# Reshaping a Minibinder for a Bartonella ABC-Type ATPase

A tryptophan on a beta strand was the landmark of this site on the target, an ABC-type ATPase from Bartonella. It shared the surface with phenylalanines, leucines and several charged residues. Every structure and binding verdict below came from computation rather than measurement.

Target sequence, possibly a single domain: MQPELWIIAGVNGAGKTTFTTCRKFKMPIVNPDVLPGAPVEQGIAAVKQREALVKAQQSFAVETTATGNVFLKKVQDIKNQGFRINLVYIGLDSAKTSGLRVRSRVKSGGHNIVKEDIERRYPRSMANLPKLMEIADLSLVFDNSTSRAYSLVLHRDKGHVQFIRKDLPQWAVKAIPEKILFLNSEDKSG

Starting design, a 63-residue minibinder: MTLKEQMEEMLRSEAKRLGPGDPDVRRLRRALEKLPGASPEEQGKAAFFWMLLIYRRSRRRAR

This is the structural model for those sequences.
Amino acid sequence: MQPELWIIAGVNGAGKTTFTTCRKFKMPIVNPDVLPGAPVEQGIAAVKQREALVKAQQSFAVETTATGNVFLKKVQDIKNQGFRINLVYIGLDSAKTSGLRVRSRVKSGGHNIVKEDIERRYPRSMANLPKLMEIADLSLVFDNSTSRAYSLVLHRDKGHVQFIRKDLPQWAVKAIPEKILFLNSEDKSG
Amino acid sequence: MTLKEQMEEMLRSEAKRLGPGDPDVRRLRRALEKLPGASPEEQGKAAFFWMLLIYRRSRRRAR
């Protein structure tokens, strides 16, 4: 059976953990935030865990903001080792919404670096979304900007758009190239 | 289109294709029945279940 990598991606506060904590998601989940140690040690442990799962050809999920270019190369490497890549991206309408969601869950003051990280990570995550879609075999893009959300924006399977929401959120229009959003790029009659 | 409306559309399609007695069709129907007035946590679980149905359909086409 082909091993699978599930990439649960989105900015801080997007609602990724709801997806990864569901009991029907029965596979190892690599999330540095739940590993012991300081942030550097958590990162090293997460890399080791991921590499072991890839070597074992065992299906797993990662929870990530998807902000680093190194991550994109790692995903491509994993795909080249025979993994099917499933992308779930959960978007928010703004960095402000991300910050409000983070503060709502963690009522700790005095972390200016956290705010700066949110502002820095938001555009980087959006810039990487189409790049991840090009690697992934399955892409599911959700909007979680409102309290009654998790509305599907885009379903793309092996390069073919299966569903695109009629009333696209503005963040999705900005983040996803029109050629991916619309299937009318081939007009031989024109 | 809301999550509820999207799930309703899939329920109609899957019930027609697989029959109303199919375990996944029954689970989807139950998830939809609980969605009105659902808490944010319950909404997230419904979205996760719907994601799994989309994934399973994708895998069936690969065969």

The binder met the target mainly through its third helix, with further contacts from its N-terminus and first helix. Each trial altered the current lead, meaning the best design so far, and was judged against it.

## 1. p.Gln6Arg and p.Tyr55Phe

Binder Gln6, in helix 1, lay against target Leu152 and hydrogen-bonded to its backbone. Binder Tyr55, in helix 3, hydrogen-bonded to target Glu4 and touched Trp6, Asn86 and Leu138. Built from the starting design, the double variant was the weaker predicted binder.

It could not be placed reliably on the target. Both substitutions changed hydrogen-bonding groups, so this trial alone could not apportion the loss.

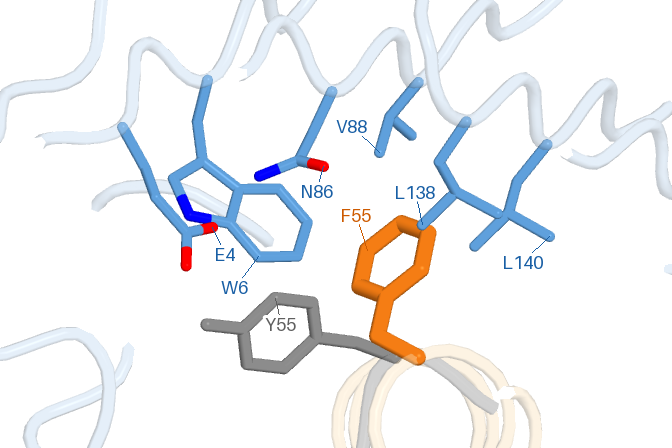
Binder p.Tyr55Phe, overlaid on the earlier pose, with the old side chain gray, the new one orange, and target residues including Glu4, Trp6 and Asn86 blue. In every panel, a dashed line is a polar contact in that particular model; a bond that most other predictions lack is treated as absent in the text.

## 2. p.Tyr55Phe

This trial changed only binder Tyr55, the partner of target Glu4 and Trp6. On its own, p.Tyr55Phe seemed to diminish predicted affinity greatly.

No dependable pose emerged. Phenylalanine kept the ring but lacked the hydroxyl, suggesting that the hydrogen bond to Glu4 helped anchor the helix. Why the preceding pair suffered less remained unexplained.

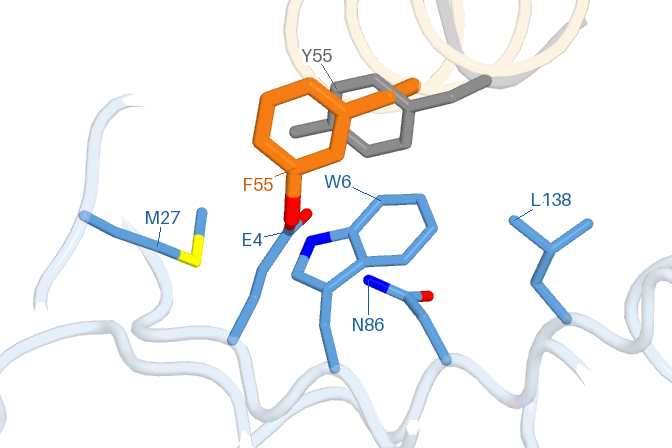
Binder p.Tyr55Phe beside target Glu4, Trp6, Asn86 and Leu138.

## 3. p.Phe48Val and p.Met51Tyr

In helix 3, binder Phe48 nestled among target Phe19, Cys22, Lys24 and Phe25, while binder Met51 reached target Trp6, Phe19, Phe25, Val88 and Leu140. When evaluated together, the substitutions badly hurt modelled binding.

The binder's placement became uncertain. Valine may have left a gap where the ring had been, or the rigid, hydroxyl-bearing tyrosine may have fitted poorly in methionine's hydrophobic pocket.

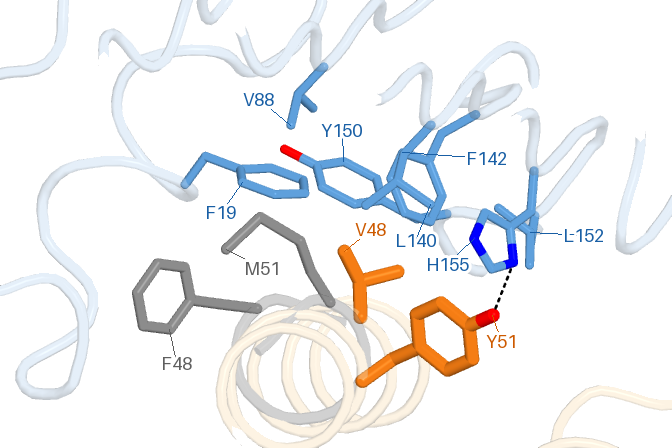
Binder p.Phe48Val and p.Met51Tyr with target Phe19, Val88, Leu140 and Phe142.

## 4. p.Leu35Tyr and p.Ser58Arg

Binder Leu35, in helix 2, grazed target Arg148. Binder Ser58, in helix 3, hydrogen-bonded to target Arg84 and Asp157. The variant carrying both substitutions was predicted to be a much weaker binder than the current lead.

Its contacts could not be assigned with confidence. A long, positive side chain beside target Arg84 plausibly caused crowding and repulsion, although the new tyrosine could also have contributed.

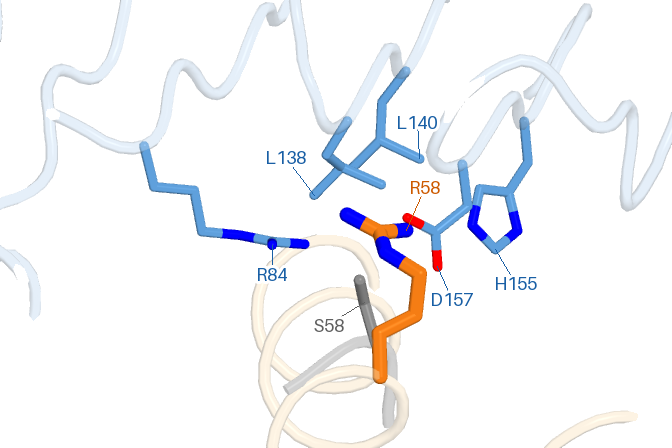
Binder p.Ser58Arg, overlaid on the earlier pose, near target Arg84, His155 and Asp157.

## 5. p.Phe49Val and p.Leu52Met

Both binder positions lay in helix 3, where Phe49 had no lasting contact with the target and Leu52 only brushed target Lys24. The pair seemed to enhance predicted affinity, and this variant became the current lead.

Val49 also lacked a steady partner, but Met52 settled against target Trp6, and binder Gln6 gained packing against target Ser151. Methionine's flexible chain and polarizable sulfur suit aromatic rings, making Met52 a plausible source of the gain, though neither substitution was tested alone.

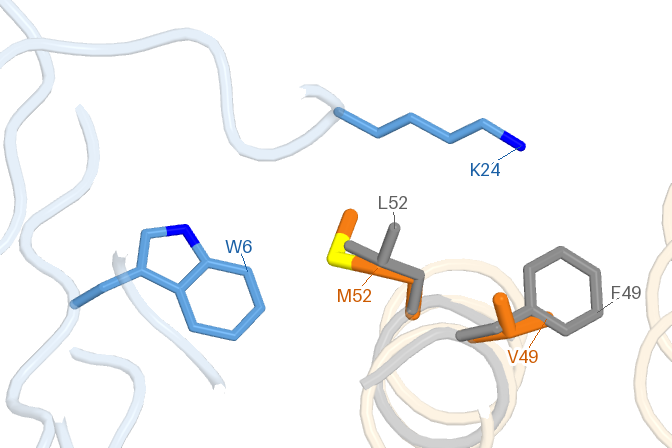
Binder p.Phe49Val and p.Leu52Met with target Trp6 and Lys24.

## 6. p.Arg63Phe

Arg63, in the binder's C-terminal loop, had no consistent partner on the target. On evaluation, p.Arg63Phe neither helped nor hurt computed binding appreciably, and it was not kept.

Phe63 was equally unengaged. The tail probably lay too far from the interface for its chemistry to matter.

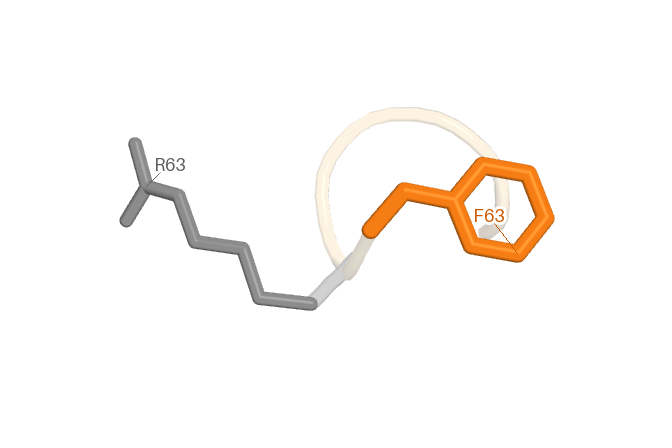
Binder p.Arg63Phe, with the old binder overlaid on the new pose and no target residue near enough to draw.

## 7. p.Leu3Tyr and p.Gly44Gln

Binder Leu3, in helix 1, rested on target Tyr150. Binder Gly44, in helix 3, skimmed target Thr18, Phe19 and Tyr150. Made from the current lead, this variant was by far the weaker binder in the prediction.

No convincing arrangement of the complex was found. Glycine may have allowed a close approach that glutamine blocked, but the bulkier residue at position 3 was another possible cause.

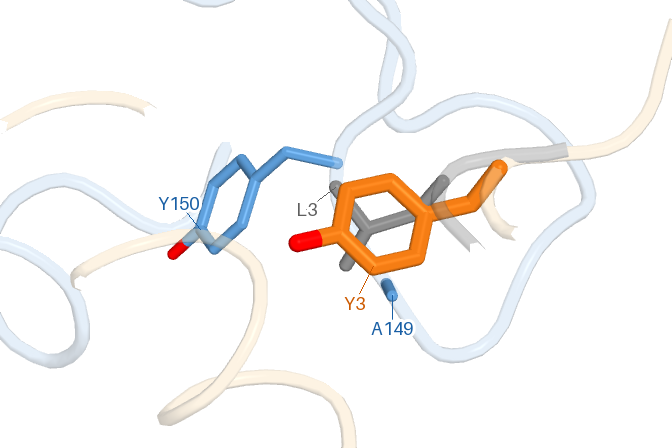
Binder p.Leu3Tyr next to target Ala149 and Tyr150.

## 8. p.Met51Gln

In the current lead, binder Met51 sat among target Trp6, Phe19, Val88 and Leu140. The p.Met51Gln substitution appeared to lower modelled affinity.

The binder adopted a different pose, with Gln51 touching target Trp6 and Leu138 and hydrogen-bonding to Asp157. Glutamine resembles methionine in length, so its polar amide was the likely mismatch for this hydrophobic pocket. The new hydrogen bond apparently did not compensate.

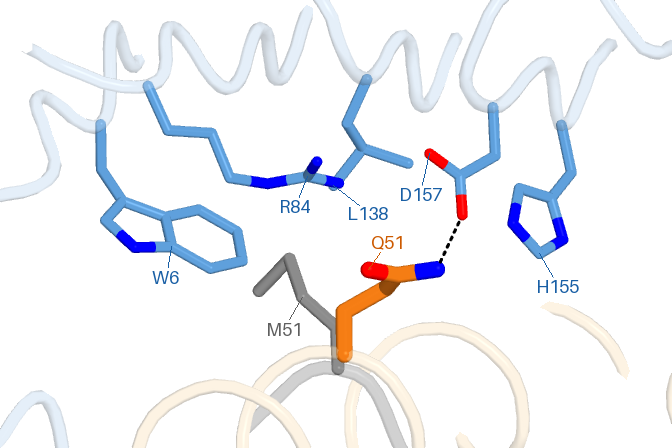
Binder p.Met51Gln, with the old binder overlaid on the new pose, near target Trp6, Leu138 and Asp157.

## 9. p.Gln6Asn and p.Gln43Lys

Binder Gln6 hydrogen-bonded to target Ser151 and the backbone of Leu152. Binder Gln43, in helix 3, lightly touched the target loop from Ser147 to Ala149. Assessed together, the substitutions hurt predicted binding.

Asn6 only grazed target Leu152 and Phe163, Lys43 brushed target Arg148, and binder Met1 lost its backbone hydrogen bond to target Ser151. Asparagine was probably too short to preserve glutamine's bonds, and lysine brought positive charge toward an arginine.

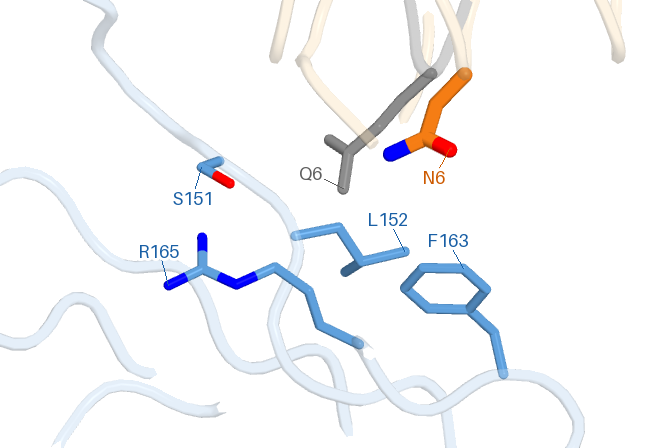
Binder p.Gln6Asn with target Ser151, Leu152 and Phe163.

## 10. p.Met1Asp and p.Gln6Ile

The backbone of the binder's N-terminal Met1 hydrogen-bonded to target Ser151 and Asp167, while binder Gln6 held target Ser151 and Leu152. The variant replacing both was computed to bind more weakly than the current lead.

Asp1 sat near the like-charged target Asp167, and Ile6 leaned on target Phe163. Binder Gln43 gained packing with target Arg148 and a hydrogen bond to the Ala149 backbone. Repulsion and the missing N-terminal hydrogen bonds presumably outweighed those additions.

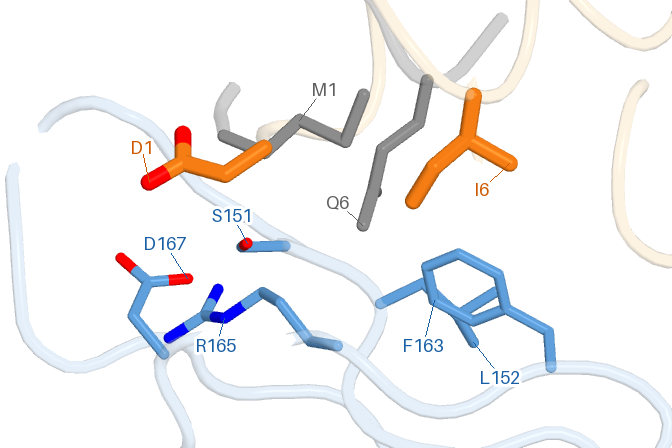
Binder p.Met1Asp and p.Gln6Ile with target Ser151, Leu152, Phe163 and Asp167.

## 11. p.Gln43Ser and p.Phe48Trp

Binder Gln43 skirted the loop around target Arg148, and binder Phe48 contacted target Phe19, Cys22, Lys24 and Phe25. These substitutions seemed to diminish predicted affinity.

Ser43 rested against target Ala149. Trp48 kept target Phe19 and Cys22 and hydrogen-bonded to the Phe19 backbone, but it lost Lys24 and Phe25. The larger ring may have matched this patch less well, although the serine's effect could not be separated.

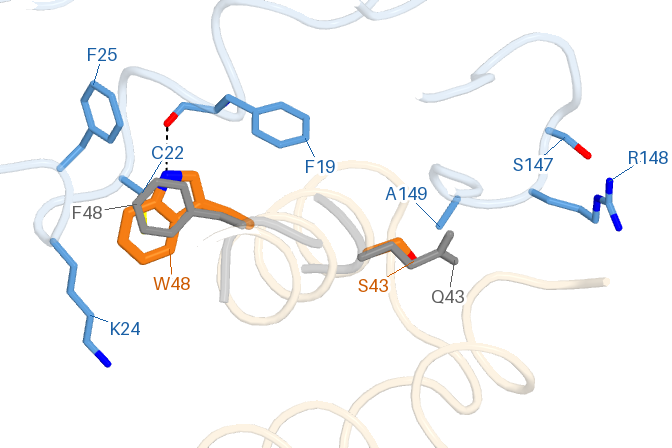
Binder p.Gln43Ser and p.Phe48Trp with target Phe19, Cys22, Lys24, Phe25 and Ala149.

## 12. p.Leu3Trp and p.Gln43Trp

Binder Leu3 lay against target Tyr150, and binder Gln43 made glancing contact with the same loop. When modelled, the two tryptophans hurt binding severely.

Trp3 shifted to target Ser151 and Leu152. Trp43 covered target Arg148 and Ala149, hydrogen-bonding to the Arg148 backbone. Binder Gln6 picked up target Phe163, but both it and binder Met1 lost their hydrogen bonds to target Ser151. The added bulk may have displaced that polar network.

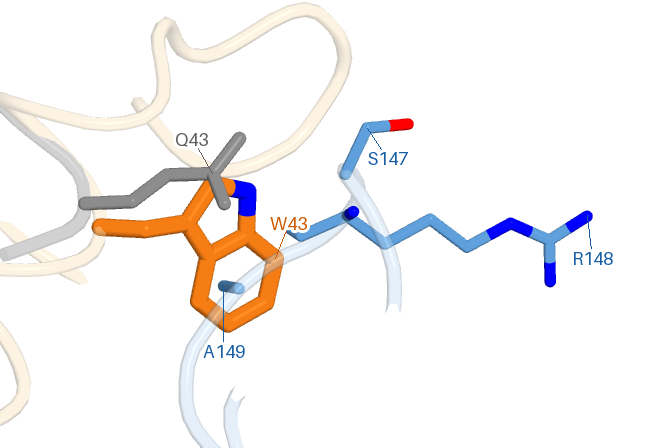
Binder p.Gln43Trp beside target Ser147, Arg148 and Ala149.

## 13. p.Ile54Phe

Binder Ile54, in helix 3, fitted against target Leu140 and His155. The p.Ile54Phe variant, built from the current lead, was a far weaker predicted binder.

Phe54 retained both partners and added target Leu152, while binder Gln6 lost its packing against target Ser151. These contacts did not readily explain so large a drop, though the ring may have been too bulky for the helix to seat well.

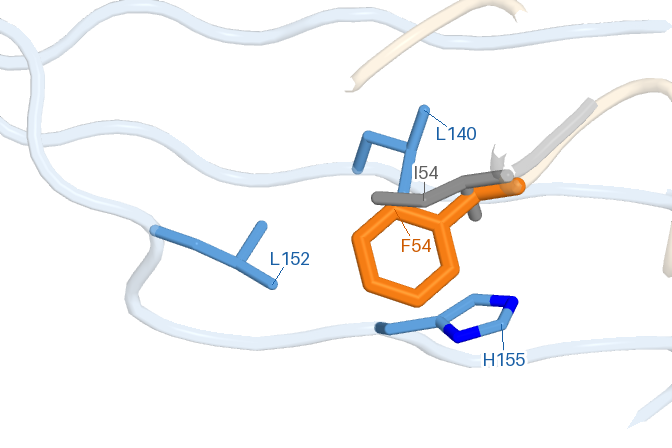
Binder p.Ile54Phe with target Leu140, Leu152 and His155.

## 14. p.Trp50Phe

Binder Trp50, in helix 3, pressed against the target strand residues Phe142 and Leu152. The p.Trp50Phe substitution seemed to enhance predicted affinity greatly, and it joined Val49 and Met52 in the current lead.

Phe50 touched only target Leu152, so added contacts could not account for the gain. The smaller ring perhaps relieved crowding or avoided burying an unpaired indole NH.

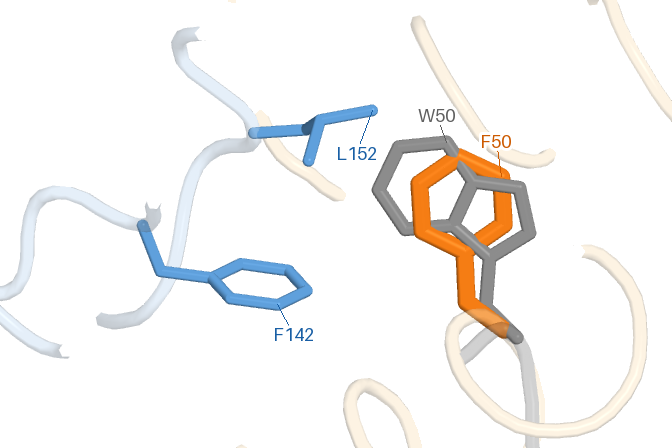
Binder p.Trp50Phe beside target Phe142 and Leu152.

## 15. p.Ala47Ser and p.Phe48Tyr

Binder Ala47, in helix 3, was tucked against target Phe19 and Tyr150. Its neighbour Phe48 still met target Phe19, Cys22, Lys24 and Phe25. Evaluated as a pair, the substitutions sharply hurt computed binding.

Both new residues lost target Phe19, although Tyr48 hydrogen-bonded to the backbone of target Lys24 and binder Leu3 gained target Ala149. Each substitution added a hydroxyl, and either may have disturbed the nonpolar packing around Phe19.

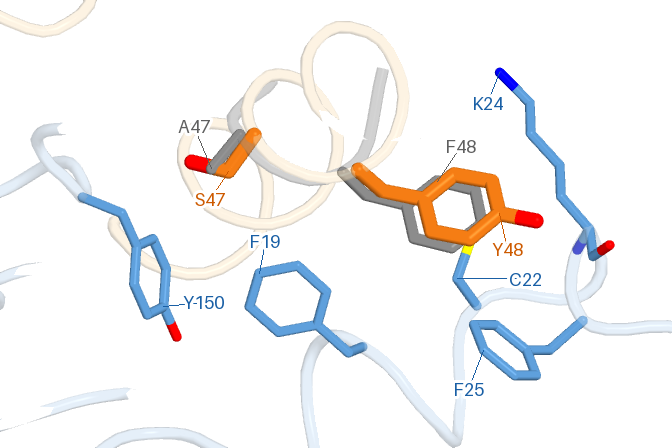
Binder p.Ala47Ser and p.Phe48Tyr with target Phe19, Lys24, Phe25 and Tyr150.

## 16. p.Gly44Ile and p.Arg59Trp

Binder Gly44 lay close to target Thr18, Phe19 and Tyr150. Binder Arg59, late in helix 3, formed a salt bridge with target Glu4 and leaned on the like-charged Arg84. The resulting variant was predicted to bind much more weakly than the current lead.

It yielded no trustworthy pose. Tryptophan could not keep the salt bridge, and isoleucine may have crowded the space at position 44. As in trial 7, the glycine substitution was not isolated.

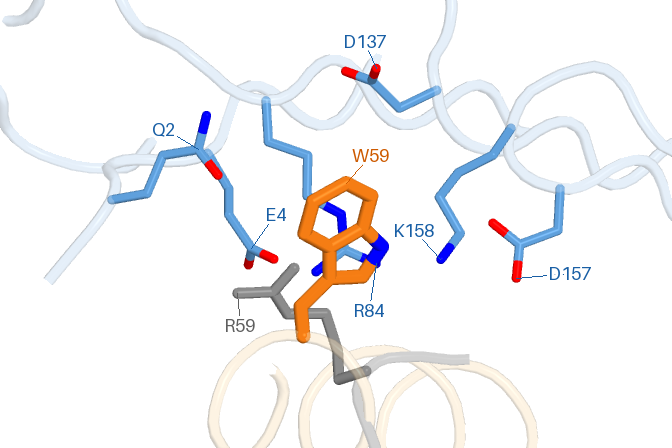
Binder p.Arg59Trp near target Glu4, Arg84 and Asp157.

## The final design

The best design came from trial 14 and carried p.Phe49Val, p.Trp50Phe and p.Leu52Met. Its predicted binding was far better than that of the starting design.

Final sequence: MTLKEQMEEMLRSEAKRLGPGDPDVRRLRRALEKLPGASPEEQGKAAFVFMMLIYRRSRRRAR

Its interface was modelled with confidence and also included a salt bridge from binder Arg61 to target Asp157 and a hydrogen bond from binder Gln43 to the backbone of target Ala149.

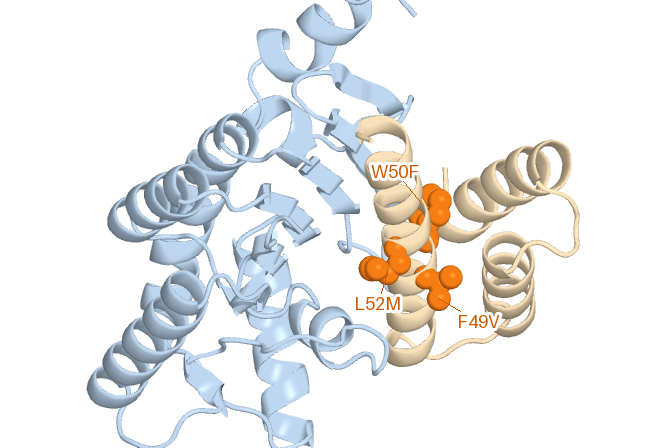
The final complex, with the target pale blue, the binder pale orange, and the side chains from p.Phe49Val, p.Trp50Phe and p.Leu52Met as orange spheres.

## What this target wants from a binder

The predictions favored a closely fitted hydrophobic face on binder helix 3. Phenylalanine outperformed tryptophan at position 50, methionine beat glutamine at 51, and isoleucine beat phenylalanine at 54. Paired substitutions gave less direct support for Gly44, for Ala47 and Phe48 against target Phe19, and for binder Met52 against target Trp6, introduced with binder Val49.

Around that face, they favored specific polar partners, most clearly the hydroxyl of binder Tyr55 for target Glu4. Binder Ser58 and Arg59 also appeared worth keeping, as did the hydrogen bonds from binder Gln6 and the Met1 backbone to the target strand around Ser151.

The models argued against polar groups in the hydrophobic core, new like charges near target Arg84 or Asp167, and extra bulk at binder positions 3, 44, 48 and 54, though much of that evidence came from pairs. On this surface, larger side chains and added contacts were poor guides to stronger predicted binding.